Scientist: The target is the BON domain-containing protein from Latescibacteria bacterium DG_63: MSVEDYRINAQVRAALVRRWIDTSRLHVGTVNRVVYLNGVLCQTYRPRRDDAKDEINSMLSLIKKVEHDIKAIQGVRDVVFGLTNFKKRGGKWRVVARM

The starting nanobody is: QVQLVESGGGSVQAGGSLRLSCAASGYTSAIFLYGWFRQAPGKEREGVAALNTDDGTTYYADSVKGRFTVSLDNAKNTVYLQMNSLKPEDTALYYCAASLNEDDGSLSEDDYDYWGQGTQVTVSA

Modelled complex:
Amino acid sequence: MSVEDYRINAQVRAALVRRWIDTSRLHVGTVNRVVYLNGVLCQTYRPRRDDAKDEINSMLSLIKKVEHDIKAIQGVRDVVFGLTNFKKRGGKWRVVARM
Amino acid sequence: QVQLVESGGGSVQAGGSLRLSCAASGYTSAIFLYGWFRQAPGKEREGVAALNTDDGTTYYADSVKGRFTVSLDNAKNTVYLQMNSLKPEDTALYYCAASLNEDDGSLSEDDYDYWGQGTQVTVSA
Repeated sequence: MSVEDYRINAQVRAALVRRWIDTSRLHVGTVNRVVYLNGVLCQTYRPRRDDAKDEINSMLSLIKKVEHDIKAIQGVRDVVFGLTNFKKRGGKWRVVARM
Repeated sequence: QVQLVESGGGSVQAGGSLRLSCAASGYTSAIFLYGWFRQAPGKEREGVAALNTDDGTTYYADSVKGRFTVSLDNAKNTVYLQMNSLKPEDTALYYCAASLNEDDGSLSEDDYDYWGQGTQVTVSA
């Protein structure tokens, strides 16, 4: 891991913590300034459970913000997601599992 | 997770009717879109009907408009496809599909992430 990749990786982890992401369910890696984010992307505290559609919309808002934050880190060339609860199709995020 | 189980398929003579059912289980309150698809032998799977669970809007392929009706029973988490005036061309394996994602109503299979195993409909001339 280059010095640049180490710095990027640390900044990605900080961005995830700022959004209360449960990093125990994610693997974060950076190679040649490409960020790899694999696993489950969810927050450490529970949303309100009475409105499942609001939960889905909240999850979509979260992944969009995470993607934006990571792409804004200086030196990042790209981000590749291997998430089990989200899929990106035609430039649009989709929730494919609740967690 | 969402699980979908279709039923109600069978054989019928042309001009007859069938009602297909799709029982959904799991995170059903999060479903935004239900769809019905069909695949005839040697053909690609095509969208037949769809229903948006938020506003109740329905969508139909031109080939089934006026003959097929999609509906939802929220209490039973069951979506139905009422098929009237059936033609031999309607012979196919019919699939129920679901999406947790808000989309414009769609008959494209790319908009659906959960699928049942299908139920056979055969229409005799």

Colleague: Every structure here is a computed model of target and binder together, so the binding outcomes are predicted rather than measured.

Scientist: Numbering sequentially along each chain, the first step pairs I31M in the binder's CDR1 with N101F in CDR3. What happens?

Colleague: Predicted binding is weaker, so the starting design remains the parent. Neither version can be placed reliably on the target, which leaves no contacts to explain the difference.

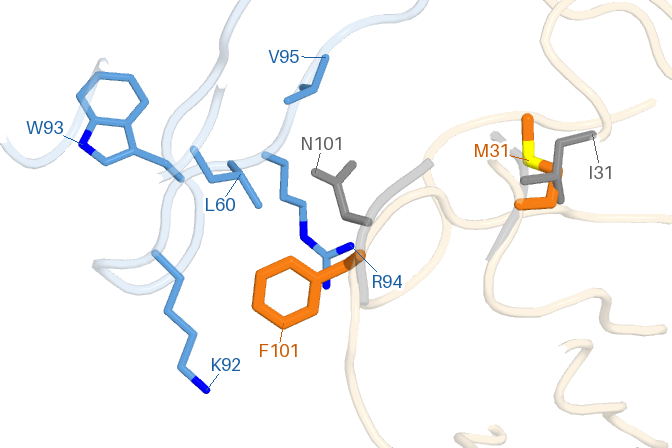
I31M and N101F, with old side chains in gray, new ones in orange, and target Leu60, Lys92, Trp93, Arg94 and Val95 in blue. These views use one predicted model apiece and draw its polar contacts as dashes; the text goes by what most predictions agree on, which may be fewer bonds.

Scientist: What about Y112D in CDR3?

Colleague: It also weakens predicted binding. An aromatic ring gives way to a small acid, but both binding modes are too uncertain to say why that matters.

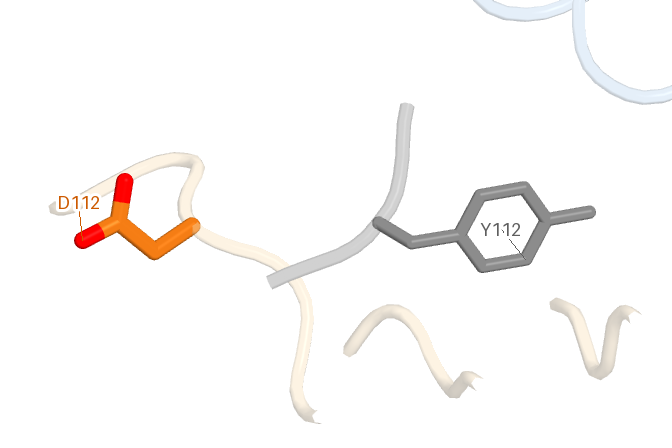
Y112D, with the old binder laid onto the new pose and no target residue near enough to draw.

Scientist: And N101G?

Colleague: Predicted binding is about the same, so the parent stays. Glycine removes the side chain and only grazes target Arg94.

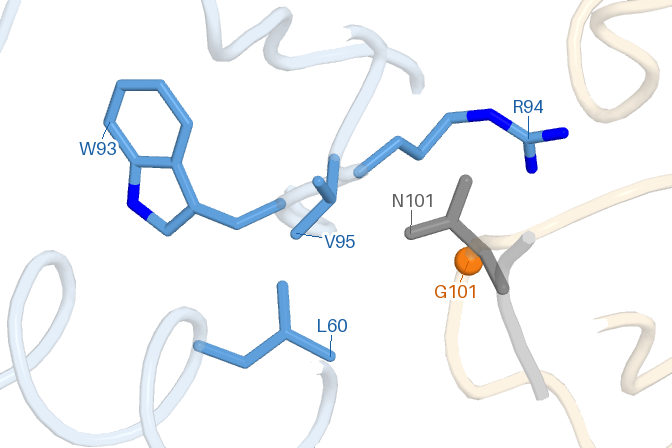
N101G with target Leu60, Trp93, Arg94 and Val95.

Scientist: What does E109G in CDR3 do?

Colleague: It leaves predicted binding essentially unchanged and is not kept. With or without this negative charge, the binder's placement is unresolved.

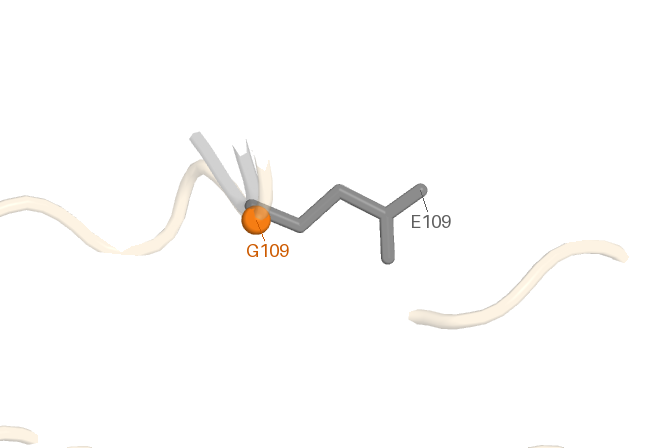
E109G, with no target residue near enough to draw.

Scientist: How does L100F, also in CDR3, fare?

Colleague: Predicted binding is stronger, and this becomes the parent. The leucine version has no dependable placement, whereas Phe100 rests against target Ile56, Val95 and Val96. The larger, flat ring plausibly fills this hydrophobic patch, where a helix meets the end of a strand.

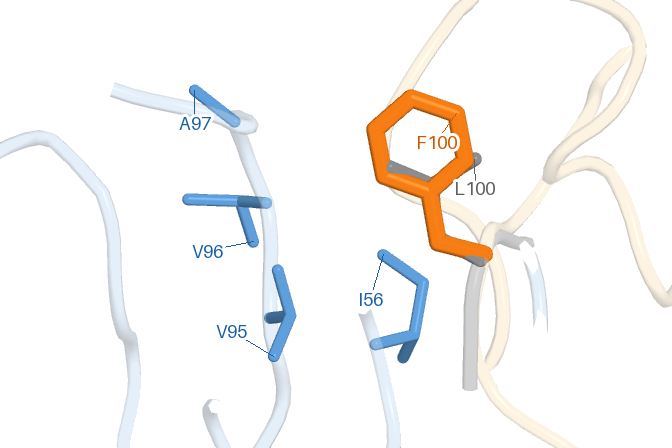
L100F with target Ile56, Val95, Val96 and Ala97.

Scientist: What comes of Y112F on that parent?

Colleague: There is no real change in predicted binding, so the binder keeps Tyr112. Either ring just brushes target Arg94, suggesting that the hydroxyl contributes little.

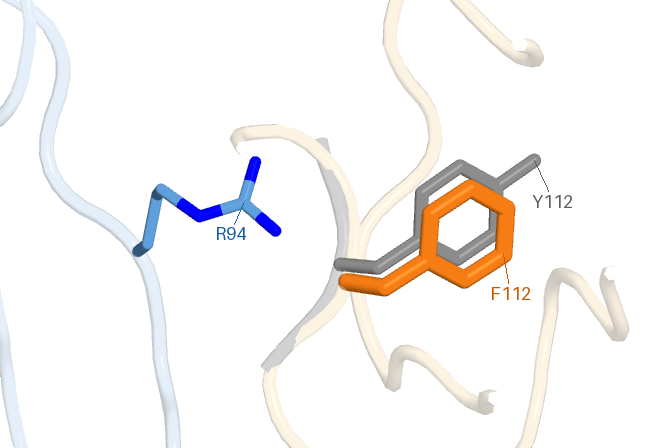
Y112F with target Arg94.

Scientist: The next step combines F32R in CDR1 with N101Q. What is the result?

Colleague: The pair strengthens predicted binding, and both carry forward. Binder Arg32 lies against target Lys53, as the phenylalanine does, and adds a hydrogen bond to Asn57. Binder Gln101 retains the asparagine's contact with target Arg94 and hydrogen bond to the Val95 backbone, trades packing against Val95 for Leu60, and adds a bond to the Trp93 backbone. Longer polar reach may help, though neither substitution can be credited alone.

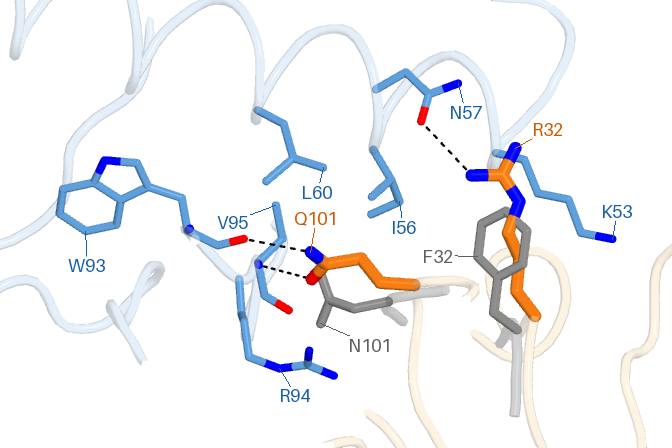
F32R and N101Q with target Lys53, Asn57, Leu60, Trp93, Arg94 and Val95.

Scientist: What about D103A with D113T, both in CDR3?

Colleague: Predicted binding is much weaker. In the parent, both aspartates form salt bridges with target Arg94, and binder Asp113 also pairs with target Arg89 and touches Val96. The variant has no reliable placement, probably because it removes two negative charges facing a basic surface.

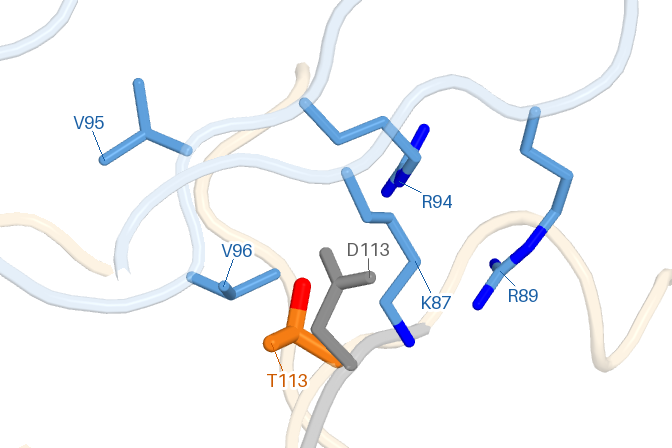
D113T, with the variant laid onto the parent's pose, beside target Lys87, Arg89, Arg94 and Val96.

Scientist: And D54A in CDR2 together with F100W?

Colleague: That gives weaker predicted binding. Binder Ala54 loses the aspartate's packing and salt bridge with target Lys53, while Trp100 extends beyond target Ile56 and Val95 to Val96, Ala97 and Arg98. Hydrogen bonds from binder Arg32 to target Asn57 and binder Thr53 to target Lys53 disappear, as does binder Gln1's contact with target Arg98. The broader ring apparently cannot offset these losses, though its own effect is unknown.

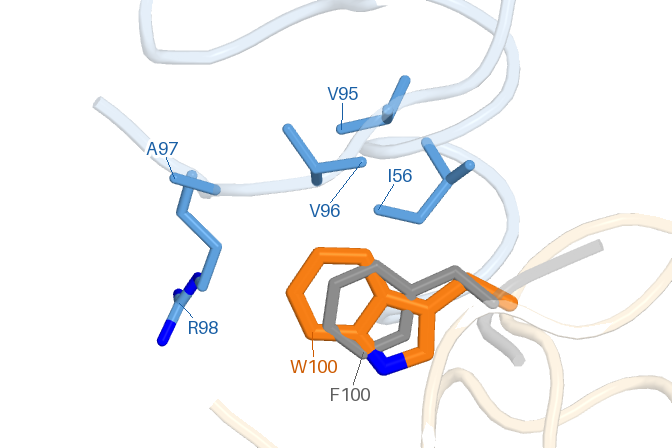
F100W with target Ile56, Val95, Val96, Ala97 and Arg98.

Scientist: How do D103Y and D111E in CDR3 turn out?

Colleague: Predicted binding becomes stronger, making this the parent. Binder position 103 gives up its salt bridge with target Arg94, and the tyrosine instead leans on Lys92 and hydrogen-bonds to the Trp93 backbone. Binder Gln101 loses its own bond there and its contact with target Leu60, and binder Gln1 leaves target Arg98. Binder position 111 keeps its backbone hydrogen bond to target Arg94. The tyrosine's reach along the strand may help, but the two substitutions are not separated.

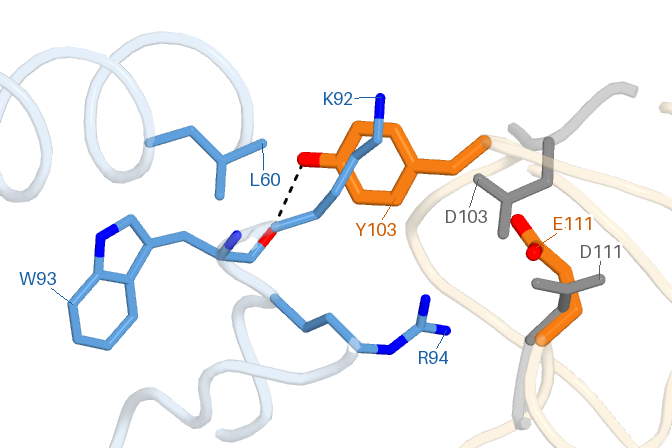
D103Y and D111E with target Leu60, Lys92, Trp93 and Arg94.

Scientist: What follows from Y27F in CDR1 plus Y103W?

Colleague: Far weaker predicted binding. The parent's Tyr27 sits against target Ala52 and Arg98 and hydrogen-bonds to Glu55, while its Tyr103 touches target Lys92 and bonds to the Trp93 backbone. Both replacements lack the hydroxyl, and tryptophan is also bulkier. Either change could explain why the variant cannot be placed with confidence.

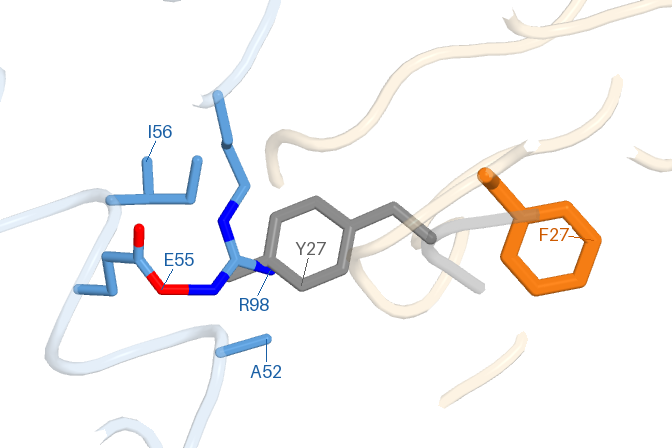
Y27F with target Ala52, Glu55, Ile56 and Arg98.

Scientist: And Y114F, at the end of CDR3?

Colleague: Predicted binding is stronger, and the substitution is kept. The tyrosine hydrogen-bonds to the backbone of target Val96, whereas the phenylalanine packs against that residue. Elsewhere, binder Asp104 gains a salt bridge with target Lys92, and binder Asp113 gains packing against target Lys87 and Arg94. A nonpolar ring may let the loop settle more closely.

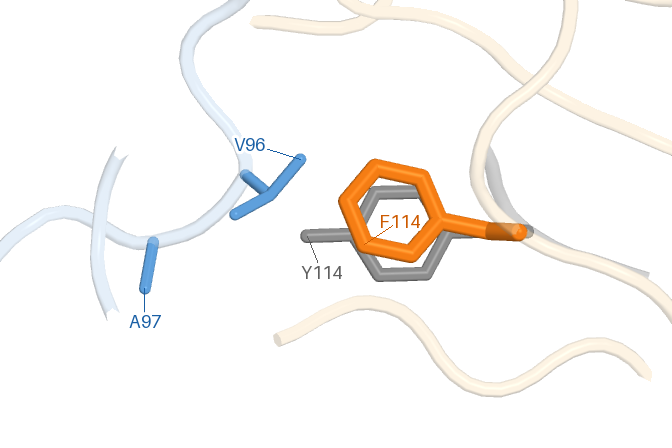
Y114F with target Val96 and Ala97.

Scientist: What does Y27R do?

Colleague: It makes predicted binding weaker. The arginine turns the hydrogen bond with target Glu55 into a salt bridge, but loses Ala52 and brings positive charge against target Arg98. That repulsion may outweigh the new pairing. Binder Phe100 also loses contact with target Val96, and binder Asp113 stops packing against target Lys87.

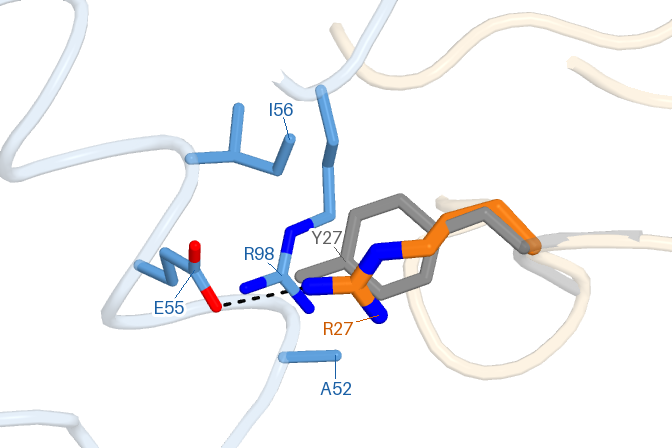
Y27R with target Ala52, Glu55, Ile56 and Arg98.

Scientist: How about S99D and F100M in CDR3?

Colleague: Predicted binding weakens sharply. The parent's Ser99 hydrogen-bonds to target Arg94 and its Phe100 covers target Ile56, Val95 and Val96, while the variant has no trustworthy pose. Flexible methionine may fill the patch poorly, or aspartate may not fit the serine's place despite the nearby positive charge.

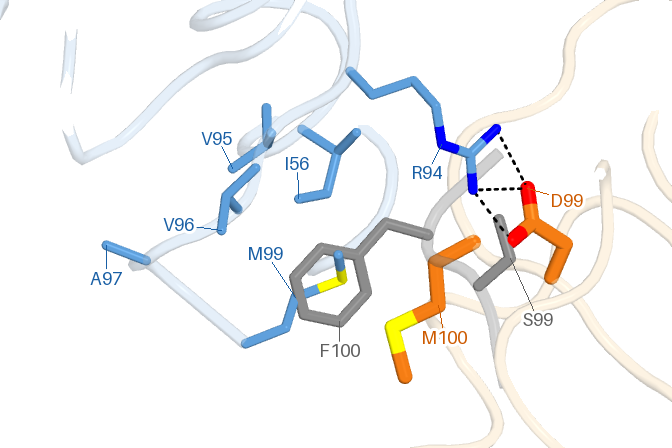
S99D and F100M with target Ile56, Arg94, Val95 and Val96.

Scientist: And F100I with D104T, in the same loop?

Colleague: Again, predicted binding is much weaker. The binder gives up both its ring on the hydrophobic patch and the acid that pairs with target Lys92, and its position becomes uncertain. Either loss could be responsible.

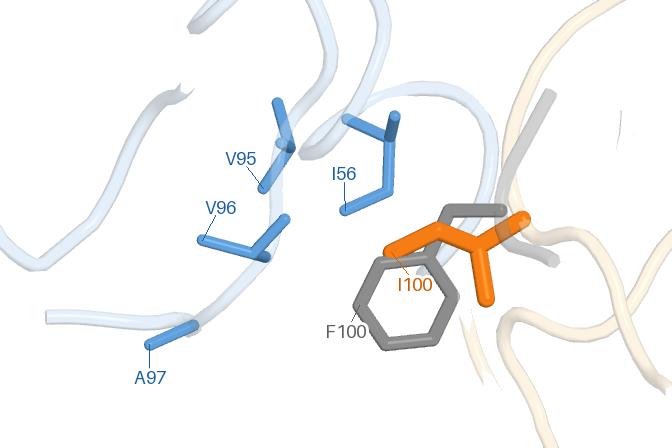
F100I with target Ile56, Val95, Val96 and Ala97.

Scientist: What if F100I comes with D113H?

Colleague: The prediction is for far weaker binding. Besides the ring, this removes an aspartate that forms salt bridges with target Lys87, Arg89 and Arg94, and no reliable pose remains. Mostly neutral histidine is unlikely to replace that charge. F100I never appears alone, so its share is unclear.

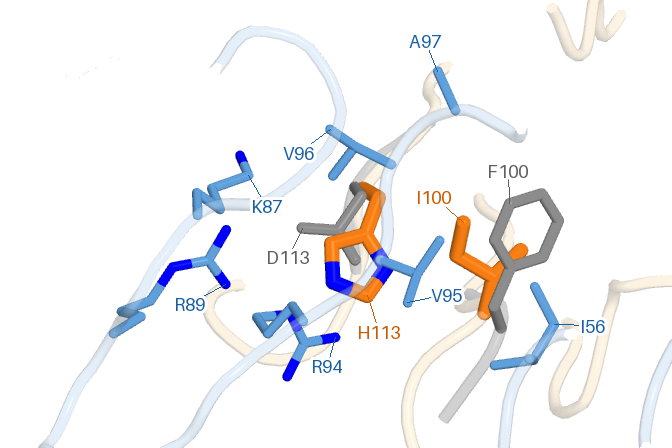
F100I and D113H, with the variant laid onto the parent's pose, beside target Ile56, Lys87, Arg89, Arg94, Val95 and Val96.

Scientist: What happens with I31N in CDR1 and E111Q in CDR3?

Colleague: Predicted binding comes out weaker. Binder Ile31 only skims target Lys53, and the asparagine makes no consistent contact. Binder Gln111 preserves the backbone hydrogen bond to target Arg94. The clearer losses lie elsewhere: binder Gln101's bond to the target Val95 backbone and binder Asp104's salt bridge with target Lys92. Reduced negative charge might contribute, but the local contacts do not settle it.

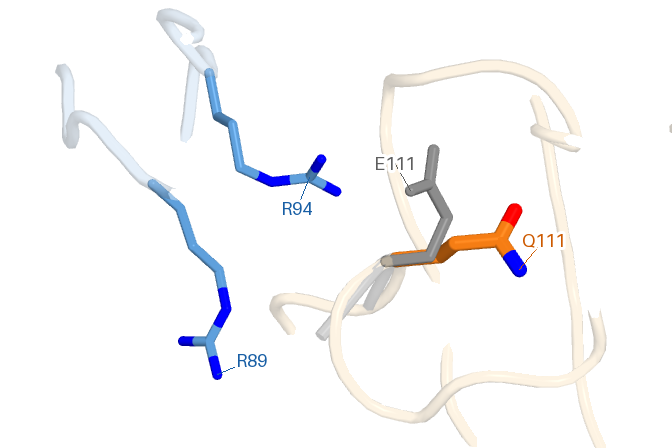
E111Q with target Arg89 and Arg94.

Scientist: And Q101S with Y103D?

Colleague: They weaken predicted binding, so the parent stands. Binder Ser101 scarcely reaches target Arg94 and loses the bond to the Val95 backbone. Binder Asp103 still touches target Lys92 but exchanges the Trp93 backbone bond for a salt bridge with Arg94, which binder Glu111 now pairs with too. The binder also loses Asp104's salt bridge with target Lys92, Ala30's packing against target Ala52 and Asp113's against target Lys87. Extra charge pairs at one arginine seem not to compensate.

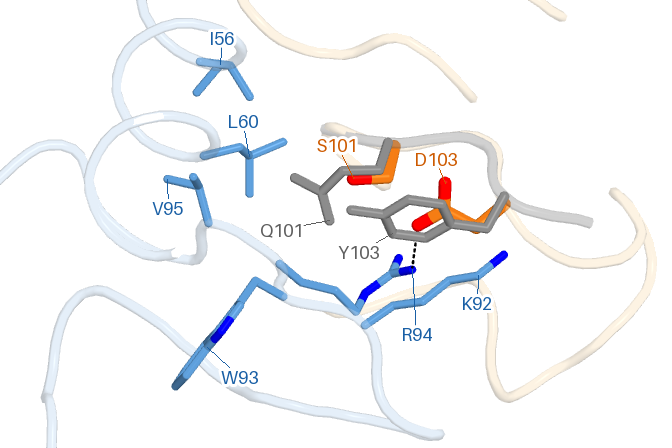
Q101S and Y103D with target Lys92, Trp93, Arg94 and Val95.

Scientist: Which design is best overall?

Colleague: The one carrying F32R, L100F, N101Q, D103Y, D111E and Y114F. Its predicted binding is far stronger than the starting design's, and its interface is modelled with confidence.

Its sequence is: QVQLVESGGGSVQAGGSLRLSCAASGYTSAIRLYGWFRQAPGKEREGVAALNTDDGTTYYADSVKGRFTVSLDNAKNTVYLQMNSLKPEDTALYYCAASFQEYDGSLSEDEYDFWGQGTQVTVSA

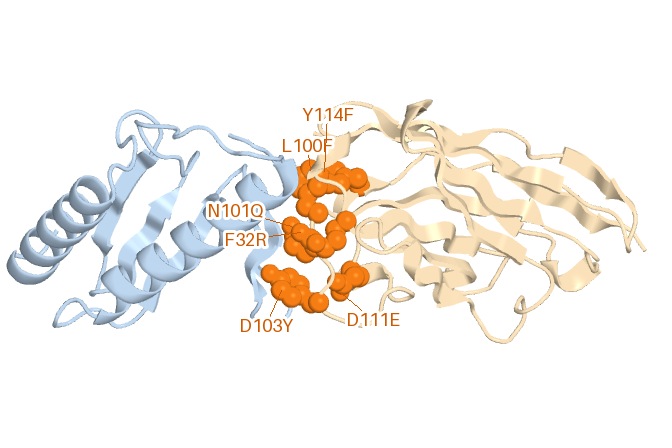
The whole final complex, with the target pale blue, the binder pale orange and side chains that differ from the start as orange spheres.

Scientist: So what does this target want from a binder?

Colleague: The predictions favor a CDR3 that combines hydrophobic packing, backbone recognition and negative charge. Binder Phe100 covers target Ile56, Val95 and Val96, with binder Phe114 also against Val96. Binder Gln101 and Tyr103 are long enough to hydrogen-bond to the target strand's backbone, and small, polar Ser99 bonds to target Arg94. The binder's acids meet the basic surface, Asp104 at target Lys92 and Asp113 at target Lys87, Arg89 and Arg94.

Along the helix, the models favor binder Tyr27 bonding to target Glu55, with binder Thr53 and Asp54 engaging target Lys53. Binder Arg32 is retained, but is not among the final interface's main contacts.

They argue against positive charge beside target Arg98. With less certainty, because the substitutions come in pairs, they also disfavor replacing binder Phe100, neutralizing the acids at binder positions 54, 104, 111 and 113, and trading hydrogen bonds to the target's backbone for more salt bridges.